# Tuning a nanobody against a Tat pathway signal sequence protein

The surface this nanobody covers is part helix and part loop. The helices present histidines, a methionine and an aspartate, while the loops supply a hydrophobic patch and a stretch near the C-terminus. It belongs to a Tat pathway signal sequence protein from leotiomyceta, and the sequence shown may be just one domain.

Target sequence: MNDEESLSCGVLNFADFMTPPGNVRYPMVYNLTYTREPTDETNAAWDAMFPTGVGFVKHPEISPELSGIAVFHELHCVNMLRVGYYAALNGNIAEMQHIHDHNKRPDPHHLRHCFDYLRQSLICNADTNLEPVDFELGGVTGWKFERTCRNFDKVKEWAEEWHSWDPAIEQPGRR

Starting nanobody: EVQLVESGGGVVQPGGSLRLSCVASRIFLFPWLMAWYRQTPGNQRDWLATIKLMSTKKYADSVKGRFTVSRDNAKNTVYLQMNSLRPEDTALYYCRDDILEYWGQGTLVTVSS

Folding the sequences together gives this model.
Amino acid sequence: MNDEESLSCGVLNFADFMTPPGNVRYPMVYNLTYTREPTDETNAAWDAMFPTGVGFVKHPEISPELSGIAVFHELHCVNMLRVGYYAALNGNIAEMQHIHDHNKRPDPHHLRHCFDYLRQSLICNADTNLEPVDFELGGVTGWKFERTCRNFDKVKEWAEEWHSWDPAIEQPGRR
Amino acid sequence: EVQLVESGGGVVQPGGSLRLSCVASRIFLFPWLMAWYRQTPGNQRDWLATIKLMSTKKYADSVKGRFTVSRDNAKNTVYLQMNSLRPEDTALYYCRDDILEYWGQGTLVTVSS
């Protein structure tokens, strides 16, 4: 008998395509605070997810020029879509489109940017965590299970270490 | 490239109020970290206030309690509400994107009786 009957070949590595990103267990727990309309409280909760330099860093080897860490851009886009959603519900989206002067178009481009940016970011990451169907609710909620994820807390800590923002230093010249 | 345009400067009596605006254009993302500075003749630009993201704010001691920074991200606009103005507040006022390090052109505020 030859060894070609063995099952362990690269052809049988579909699990490698479905391996979740990272090695940290993350509980998916619904939090209403992040879903509500903009208020001082809800905005502060969103802001608190960001490091001091808001995810922009310089690192002598990895990124000697200023760079933004994509996950913070993604989170900011979700928050901007939250702001836009409630503006539309309250009838304020038309005012946004008409705030400009006589010679400038309304510019909703920052909200439109966020839709496509998030679409491509999700495709790029291709999160393969499986979400069990909840047959009593008739669907997939994504809540009440754990994902395997990258370590976001360490990403934030690294961004905190390598940010270059200090408003006190940005003052020009001597006093 | 980013363009920042300040407006709302003018002449006001001591104790009066003004509201400055800074409109950001040619940005593909929202301005994340915006600040206000001012400059008097012969001096360097002084930092006044910063707004980070939606609502995280910091102020220089010289303006704390009198000036309020705010933003409307849907309009790409940052505001500086200046109350209880003093003659010492007379300056050219600039907004800045503190991440990208771009400056506006400035708007003049004159406080005189």

All structures and binding outcomes here are predictions from modelled complexes, not measurements. Numbering runs sequentially along each chain and follows no antibody scheme.

At the start, the binder's first recognition loop, CDR1, sets W32 among target F50, V54, F56, F72, H73 and H76. CDR2 hydrogen-bonds to target D47, and I99 in CDR3 rests on target V54 and F56. Each trial makes its swaps in the current lead, the best binder so far, beginning with this one.

## Trial 1: F28I and L33G

At a first look, F28I with L33G seems to hurt predicted binding. Both sit in CDR1. Position 28 trades a glancing contact with target H113 for one with H110, while glycine at 33 gives up the leucine's packing on target W165. The binder shifts, and its K52 loses a hydrogen bond to the backbone of target P51. Neither swap is kept.

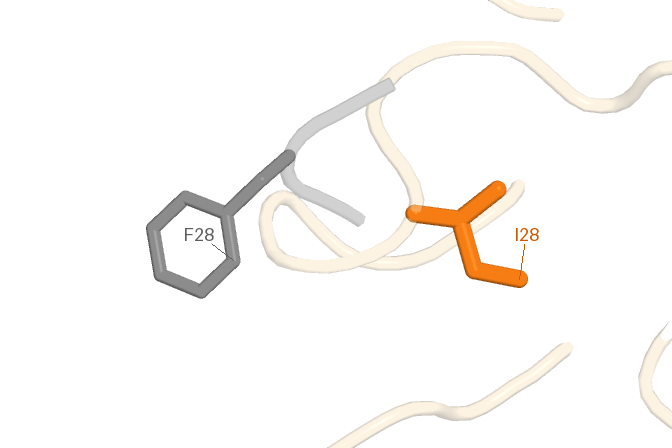
F28I, with the old binder laid onto the new pose: old side chain gray, new orange, and no target residue (blue in other close-ups) near enough to draw. These views use one predicted model apiece and draw its polar contacts as dashes; the text follows the consensus of the predictions, so the two can differ.

## Trial 2: L29V and L33Q

With L29V and L33Q, predicted affinity falls. In the current lead, these CDR1 leucines lie against target H73 and W165, respectively. Valine is shorter and glutamine more polar, so poorer packing is plausible, but the variant cannot be placed reliably enough to tell. The starting design stays.

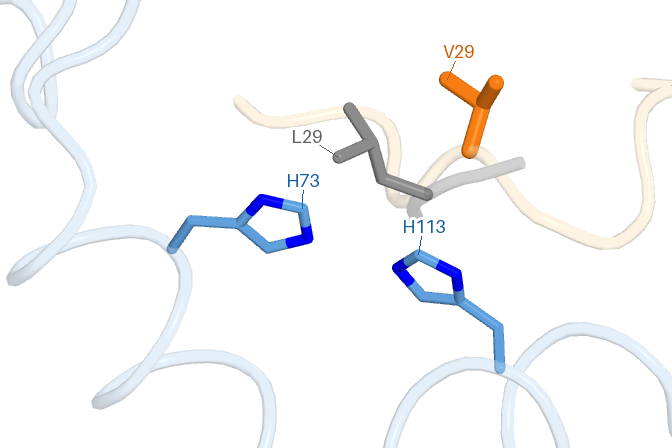
L29V, laid onto the earlier design's pose, beside target H73 and H113.

## Trial 3: W32F and M54P

When W32F and M54P are introduced, the modelled complex is weaker. The smaller ring at 32 keeps target V54, F56 and H76 but loses F50, F72 and H73. In CDR2, proline gives up target M80 and V83, along with a backbone hydrogen bond to D47, as expected of a residue lacking an amide hydrogen. New CDR3 contacts in the shifted pose apparently do not compensate, and both swaps are dropped.

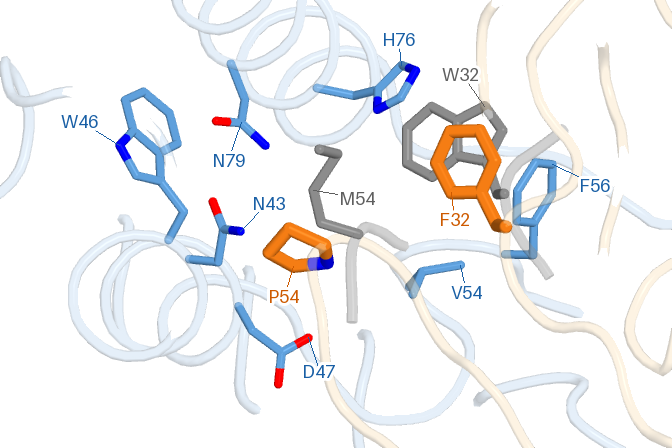
W32F and M54P among target residues including N43, D47, V54, F56 and H76.

## Trial 4: F30T and S55Y

The predicted effect of F30T and S55Y is that binding stays about the same. In CDR1, threonine only grazes target H76 and M80, where phenylalanine packed. In CDR2, tyrosine loses serine's side-chain hydrogen bond to target D47, keeps the backbone one, and lies along D40, N43 and A44. Gains and losses may cancel. The current lead is unchanged.

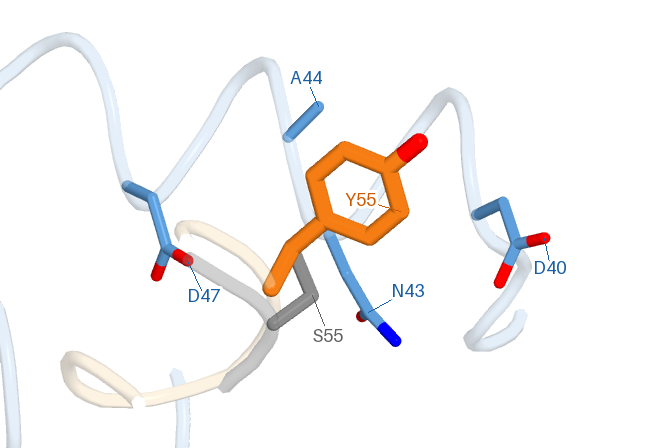
S55Y beside target D40, N43, A44 and D47.

## Trial 5: F28L and L33H

The status of F28L with L33H is diminished predicted affinity. Histidine at 33 stays against target W165 and adds a hydrogen bond to it, while leucine at 28 finds no lasting partner. Elsewhere, binder L29, W32 and T50 lose their packing on target H73, F50 and W165, respectively. Those losses may outweigh the new bond, and the pair is set aside.

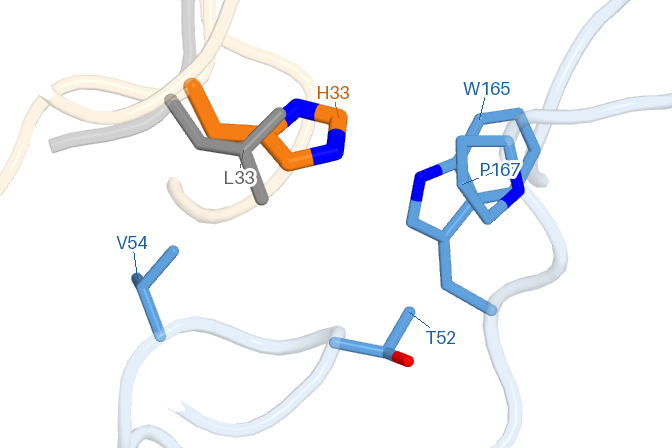
L33H with target T52, V54, W165 and P167.

## Trial 6: W32V and R96N

Built into the current lead, W32V and R96N are predicted to loosen binding. Of the tryptophan's target partners, valine retains only V54 and H76, and binder I99 also comes off V54. In CDR3, asparagine brushes target R174, where arginine had no stable contact. The cost could come from either swap, and neither is carried forward.

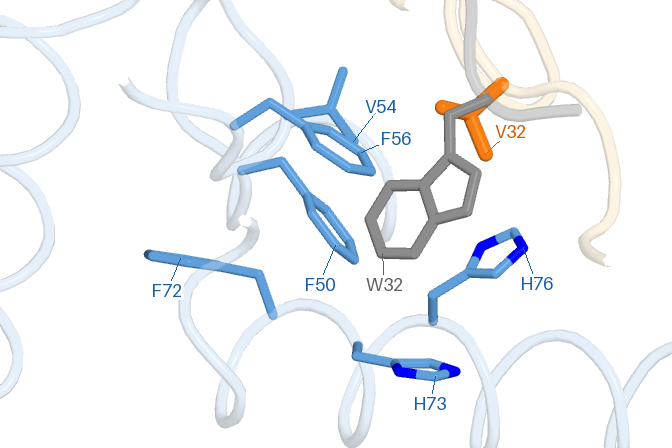
W32V amid target F50, V54, F56, F72, H73 and H76.

## Trial 7: R96W and I99M

R96W with I99M seems to hurt predicted binding badly. These CDR3 swaps replace a charge with a bulky ring and put a flexible chain where isoleucine met target V54 and F56. The variant has no trustworthy modelled position, so contacts cannot explain the drop. The current lead stands.

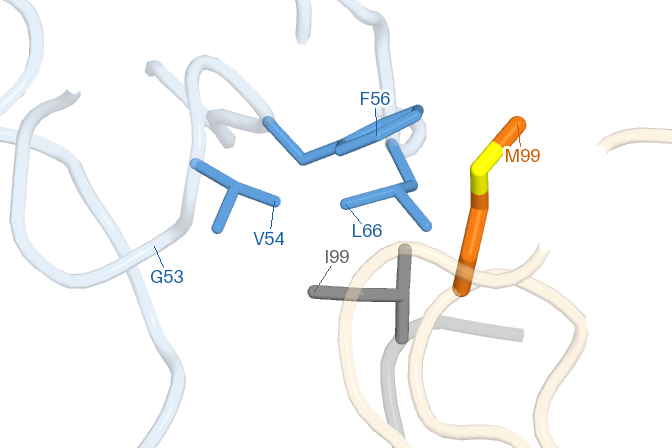
I99M, laid onto the earlier design's pose, near target G53, V54, F56 and L66.

## Trial 8: L33R and L53D

With L33R and L53D, computed affinity falls. Arginine at 33 keeps target W165, forms a salt bridge with E170 and hydrogen-bonds to the T52 backbone. In CDR2, however, a leucine nestled against target D47, F50 and V54 becomes a negative charge beside D47. Repulsion and lost hydrophobic contact are plausible costs, and in the shifted pose binder W32 also leaves F50 and V54. Both swaps are discarded.

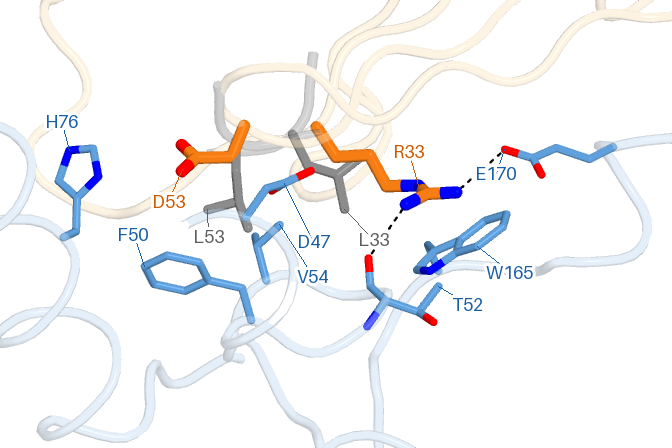
L53D and L33R with target residues including D47, F50, T52, W165 and E170.

## Trial 9: W32L and D98E

When W32L and D98E are introduced, the modelled complex is tighter. Leucine at 32 keeps just target V54 and H76. In CDR3, aspartate scarcely reached target W165, whereas the longer glutamate lies against it and hydrogen-bonds to Q171. The binder repositions, bringing its Y37, R96 and W103 to target A168.

Valine at 32 had the same partners in trial 6, so the gain may lie in the new hold on the C-terminal loop, although neither swap is tested alone. This variant becomes the current lead.

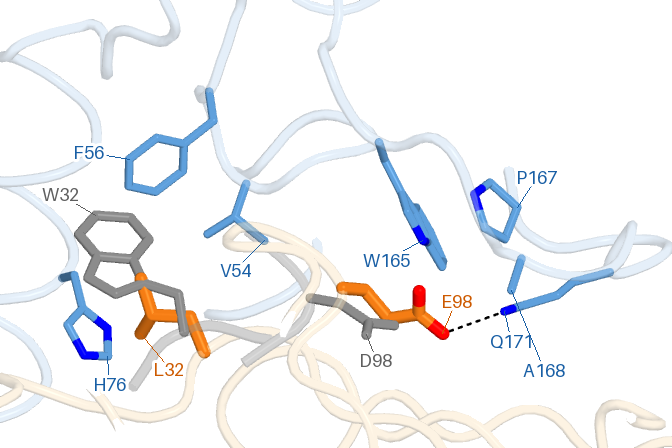
W32L and D98E with target residues including V54, H76, W165, A168 and Q171.

## Trial 10: L29F and L33V

The expected effect of L29F and L33V is weaker binding. Position 29 moves from target H73 to F56, while valine at 33 keeps the current lead's contacts with V54 and W165. The pose changes, and binder Y37 and R96 let go of target A168. The cost may therefore arise away from the swaps themselves, which are not kept.

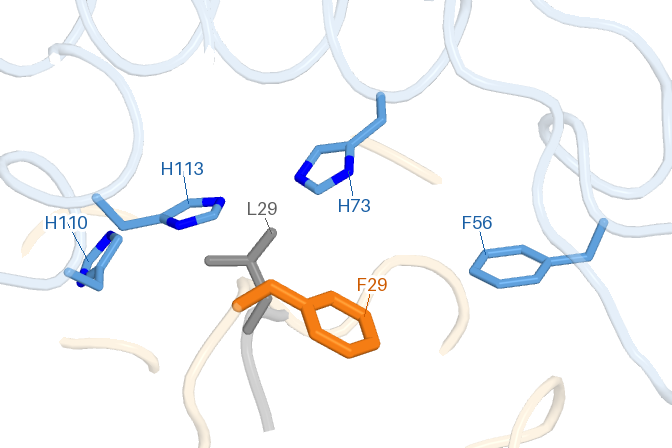
L29F with target F56, H73, H110 and H113.

## Trial 11: F30L and L32E

For F30L with L32E, predicted affinity is diminished versus the current lead. Phenylalanine at 30 sat against target M80 and H110, but leucine merely skims H76. Glutamate at 32 loses target H76 and hardly reaches V54, consistent with a charge being ill suited to a largely nonpolar patch. Both swaps are dropped.

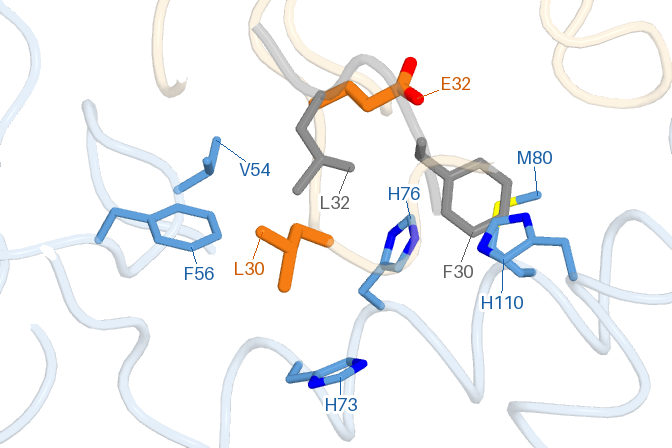
L32E and F30L near target V54, F56, H73, H76, M80 and H110.

## Trial 12: F30W and K58F

Engineered into the current lead, F30W and K58F tighten predicted binding. The larger ring at 30 adds target H76 to M80 and H110. In CDR2, lysine only brushed target G173, whereas phenylalanine covers G173 and R174 and removes a positive charge near that arginine. Binder E98 also gains a hydrogen bond to target W165. Either ring could be helping, and both join the current lead.

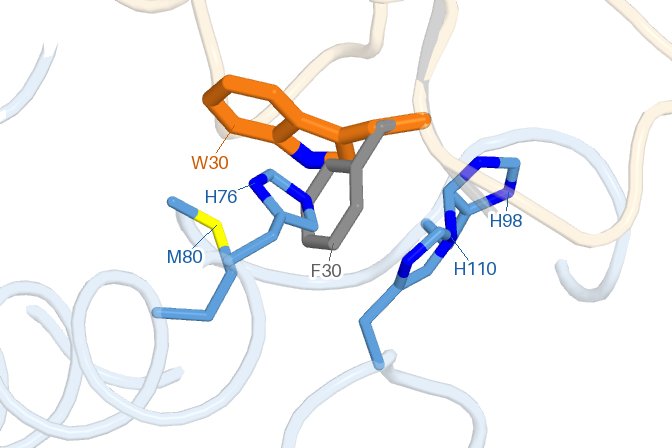
F30W with target H76, M80, H98 and H110.

## Trial 13: W30F and L33A

W30F with L33A appears to hurt predicted binding severely. The restored phenylalanine keeps the tryptophan's partners, while alanine at 33 holds target W165 but loses V54. Binder Y37, W47 and T50 all lose hydrogen bonds to target Q171. Perhaps leucine's bulk helps position that network, though the two swaps cannot be separated. The current lead keeps W30 and L33.

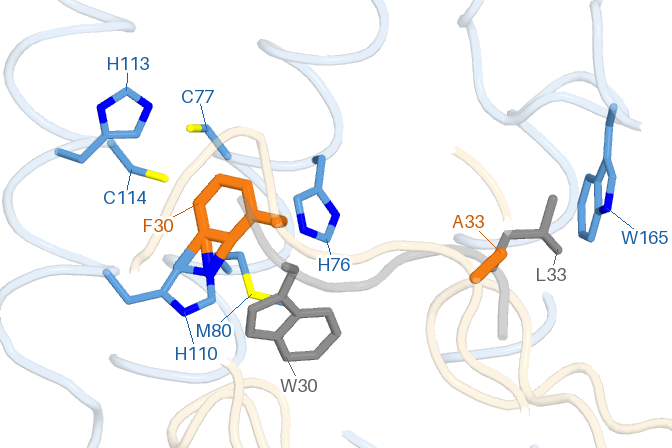
W30F and L33A with target residues including H76, M80, H110 and W165.

## Trial 14: L53Q and S55R

With L53Q and S55R, predicted affinity falls sharply. Glutamine at 53 replaces packing on target D47, F50 and V54 with faint contact at D47 and H76. Arginine at 55 preserves the backbone hydrogen bond to D47. The binder shifts, and its W30, L32 and Y37 lose contacts too. Together with trial 8, this suggests that position 53 needs a nonpolar side chain. Neither swap is retained.

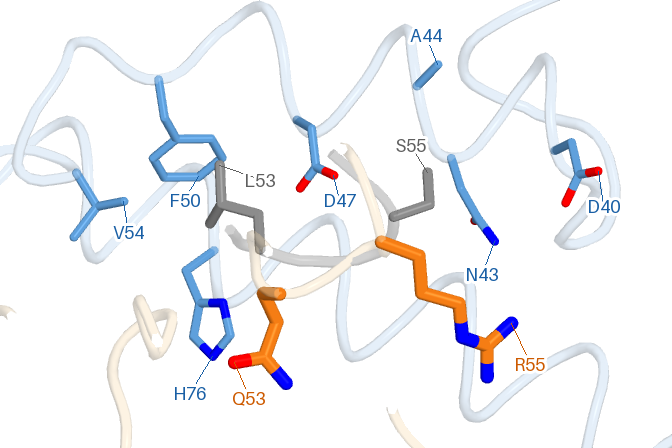
L53Q and S55R with target residues including D47, F50, V54 and H76.

## Trial 15: L32F and E98Q

When L32F and E98Q are introduced, the modelled complex is much weaker. Phenylalanine at 32 loses target V54 and H76 without settling elsewhere. Glutamine at 98 keeps W165 but no longer bonds to Q171, and in the altered pose binder Y37 leaves target A168. Glutamine is about the size of glutamate, so the carboxylate itself may matter, as may the fit at 32. The current lead stays.

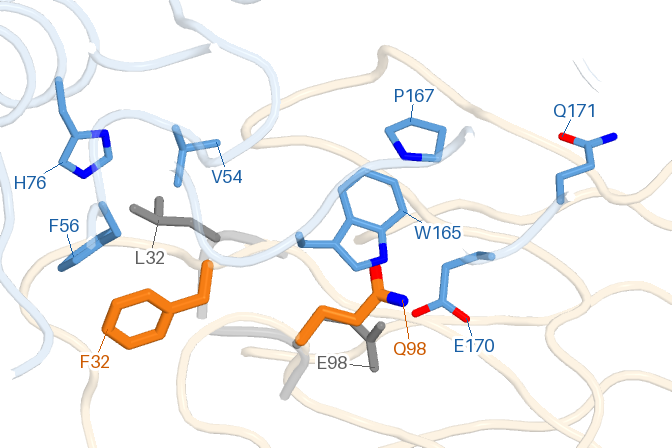
E98Q and L32F with target residues including V54, H76, W165 and Q171.

## Trial 16: L33Y and T50I

The predicted effect of L33Y and T50I is that binding gets weaker. Tyrosine keeps target V54 and W165 and adds packing and a backbone hydrogen bond at G53. In CDR2, isoleucine stays on W165 but lacks the hydroxyl with which threonine could bond to target Q171. Binder W47 and K52 also lose contacts, which may help cancel the tyrosine's gains. The pair is set aside.

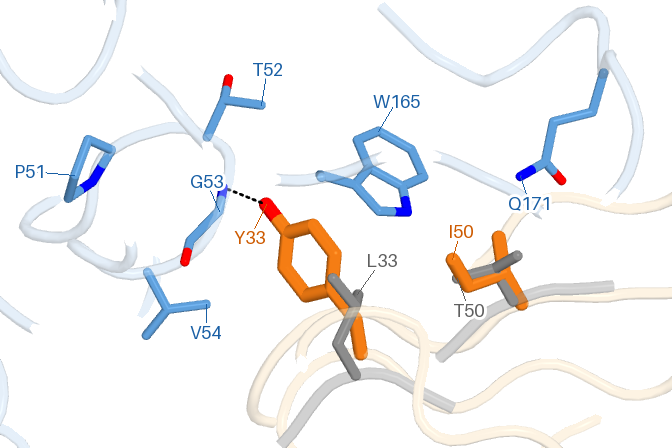
L33Y and T50I with target P51, T52, G53, V54, W165 and Q171.

## Trial 17: F28I and P31M

For F28I with P31M, predicted affinity improves over the current lead. Position 28 loses its packing on target H113, and position 31, also in CDR1, has no lasting target contact before or after. The contacts do not explain this gain. F28I also appeared in trial 1, a reminder that a pair's outcome says little about either member alone. Both swaps are carried forward.

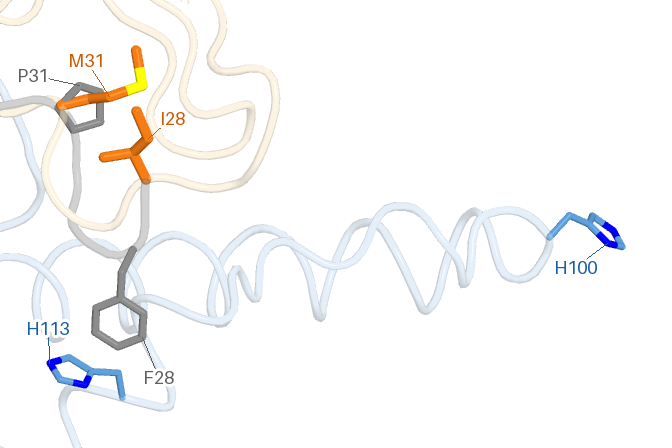
F28I and P31M with target H100 and H113.

## Trial 18: L29F and E98V

Built into the current lead, L29F and E98V greatly loosen predicted binding. Position 29 leaves target H110 and only grazes F56. Valine at 98 rests on target W165 and I169 but cannot make glutamate's hydrogen bonds to W165 and Q171. As the pose shifts, binder Y37 and W47 lose Q171 as well, again suggesting that this polar network matters. Neither swap is kept.

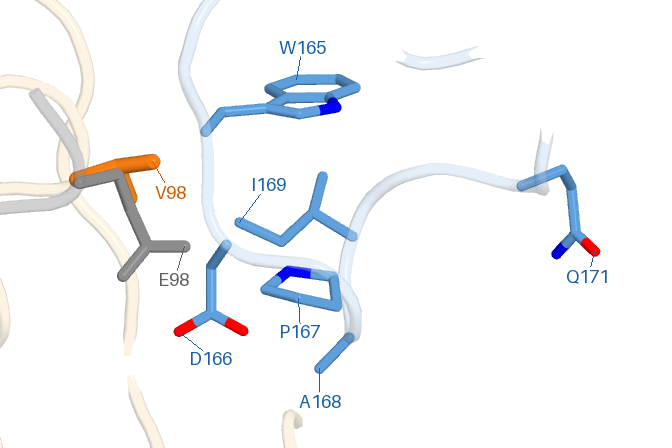
E98V with target W165, D166, P167, A168, I169 and Q171.

## The final design and what the target wants

The best design comes from trial 17 and carries F28I, F30W, P31M, W32L, K58F and D98E. It is predicted to bind far better than the start, and its interface is modelled with confidence.

Final sequence: EVQLVESGGGVVQPGGSLRLSCVASRIILWMLLMAWYRQTPGNQRDWLATIKLMSTKFYADSVKGRFTVSRDNAKNTVYLQMNSLRPEDTALYYCRDEILEYWGQGTLVTVSS

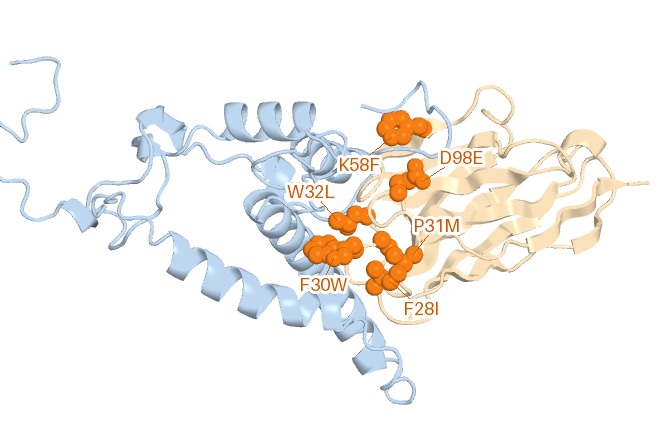
The whole final complex, with the target pale blue, the binder pale orange and side chains that differ from the start as orange spheres.

Because the swaps came in pairs, preferences at single positions are inferences. The predictions favor medium-sized hydrophobic side chains around target V54, supplied by binder L32, L33 and L53, with I99 on neighboring F56. They also favor leucine at binder position 29 and aromatic rings at 30 and 58. In the final model, W30 rests on target H73, and F58 on target G173 and R174. Binder I28 and M31 accompany a gain but have no evident interface role.

The favored polar contacts gather at target D47, which bonds to the backbone of binder residues 54 to 56, and at target Q171, which bonds to binder Y37, W47, T50 and E98. Those positions appear to need their hydrogen-bonding groups intact, with glutamate preferred at 98.

The predictions argue against polar side chains at binder position 53, a negative charge at 32, proline at 54, phenylalanine at 29 or 32, and every replacement tried for L33. They generally favor preserving the bonds to target A168 and Q171 over gaining contacts elsewhere at their expense.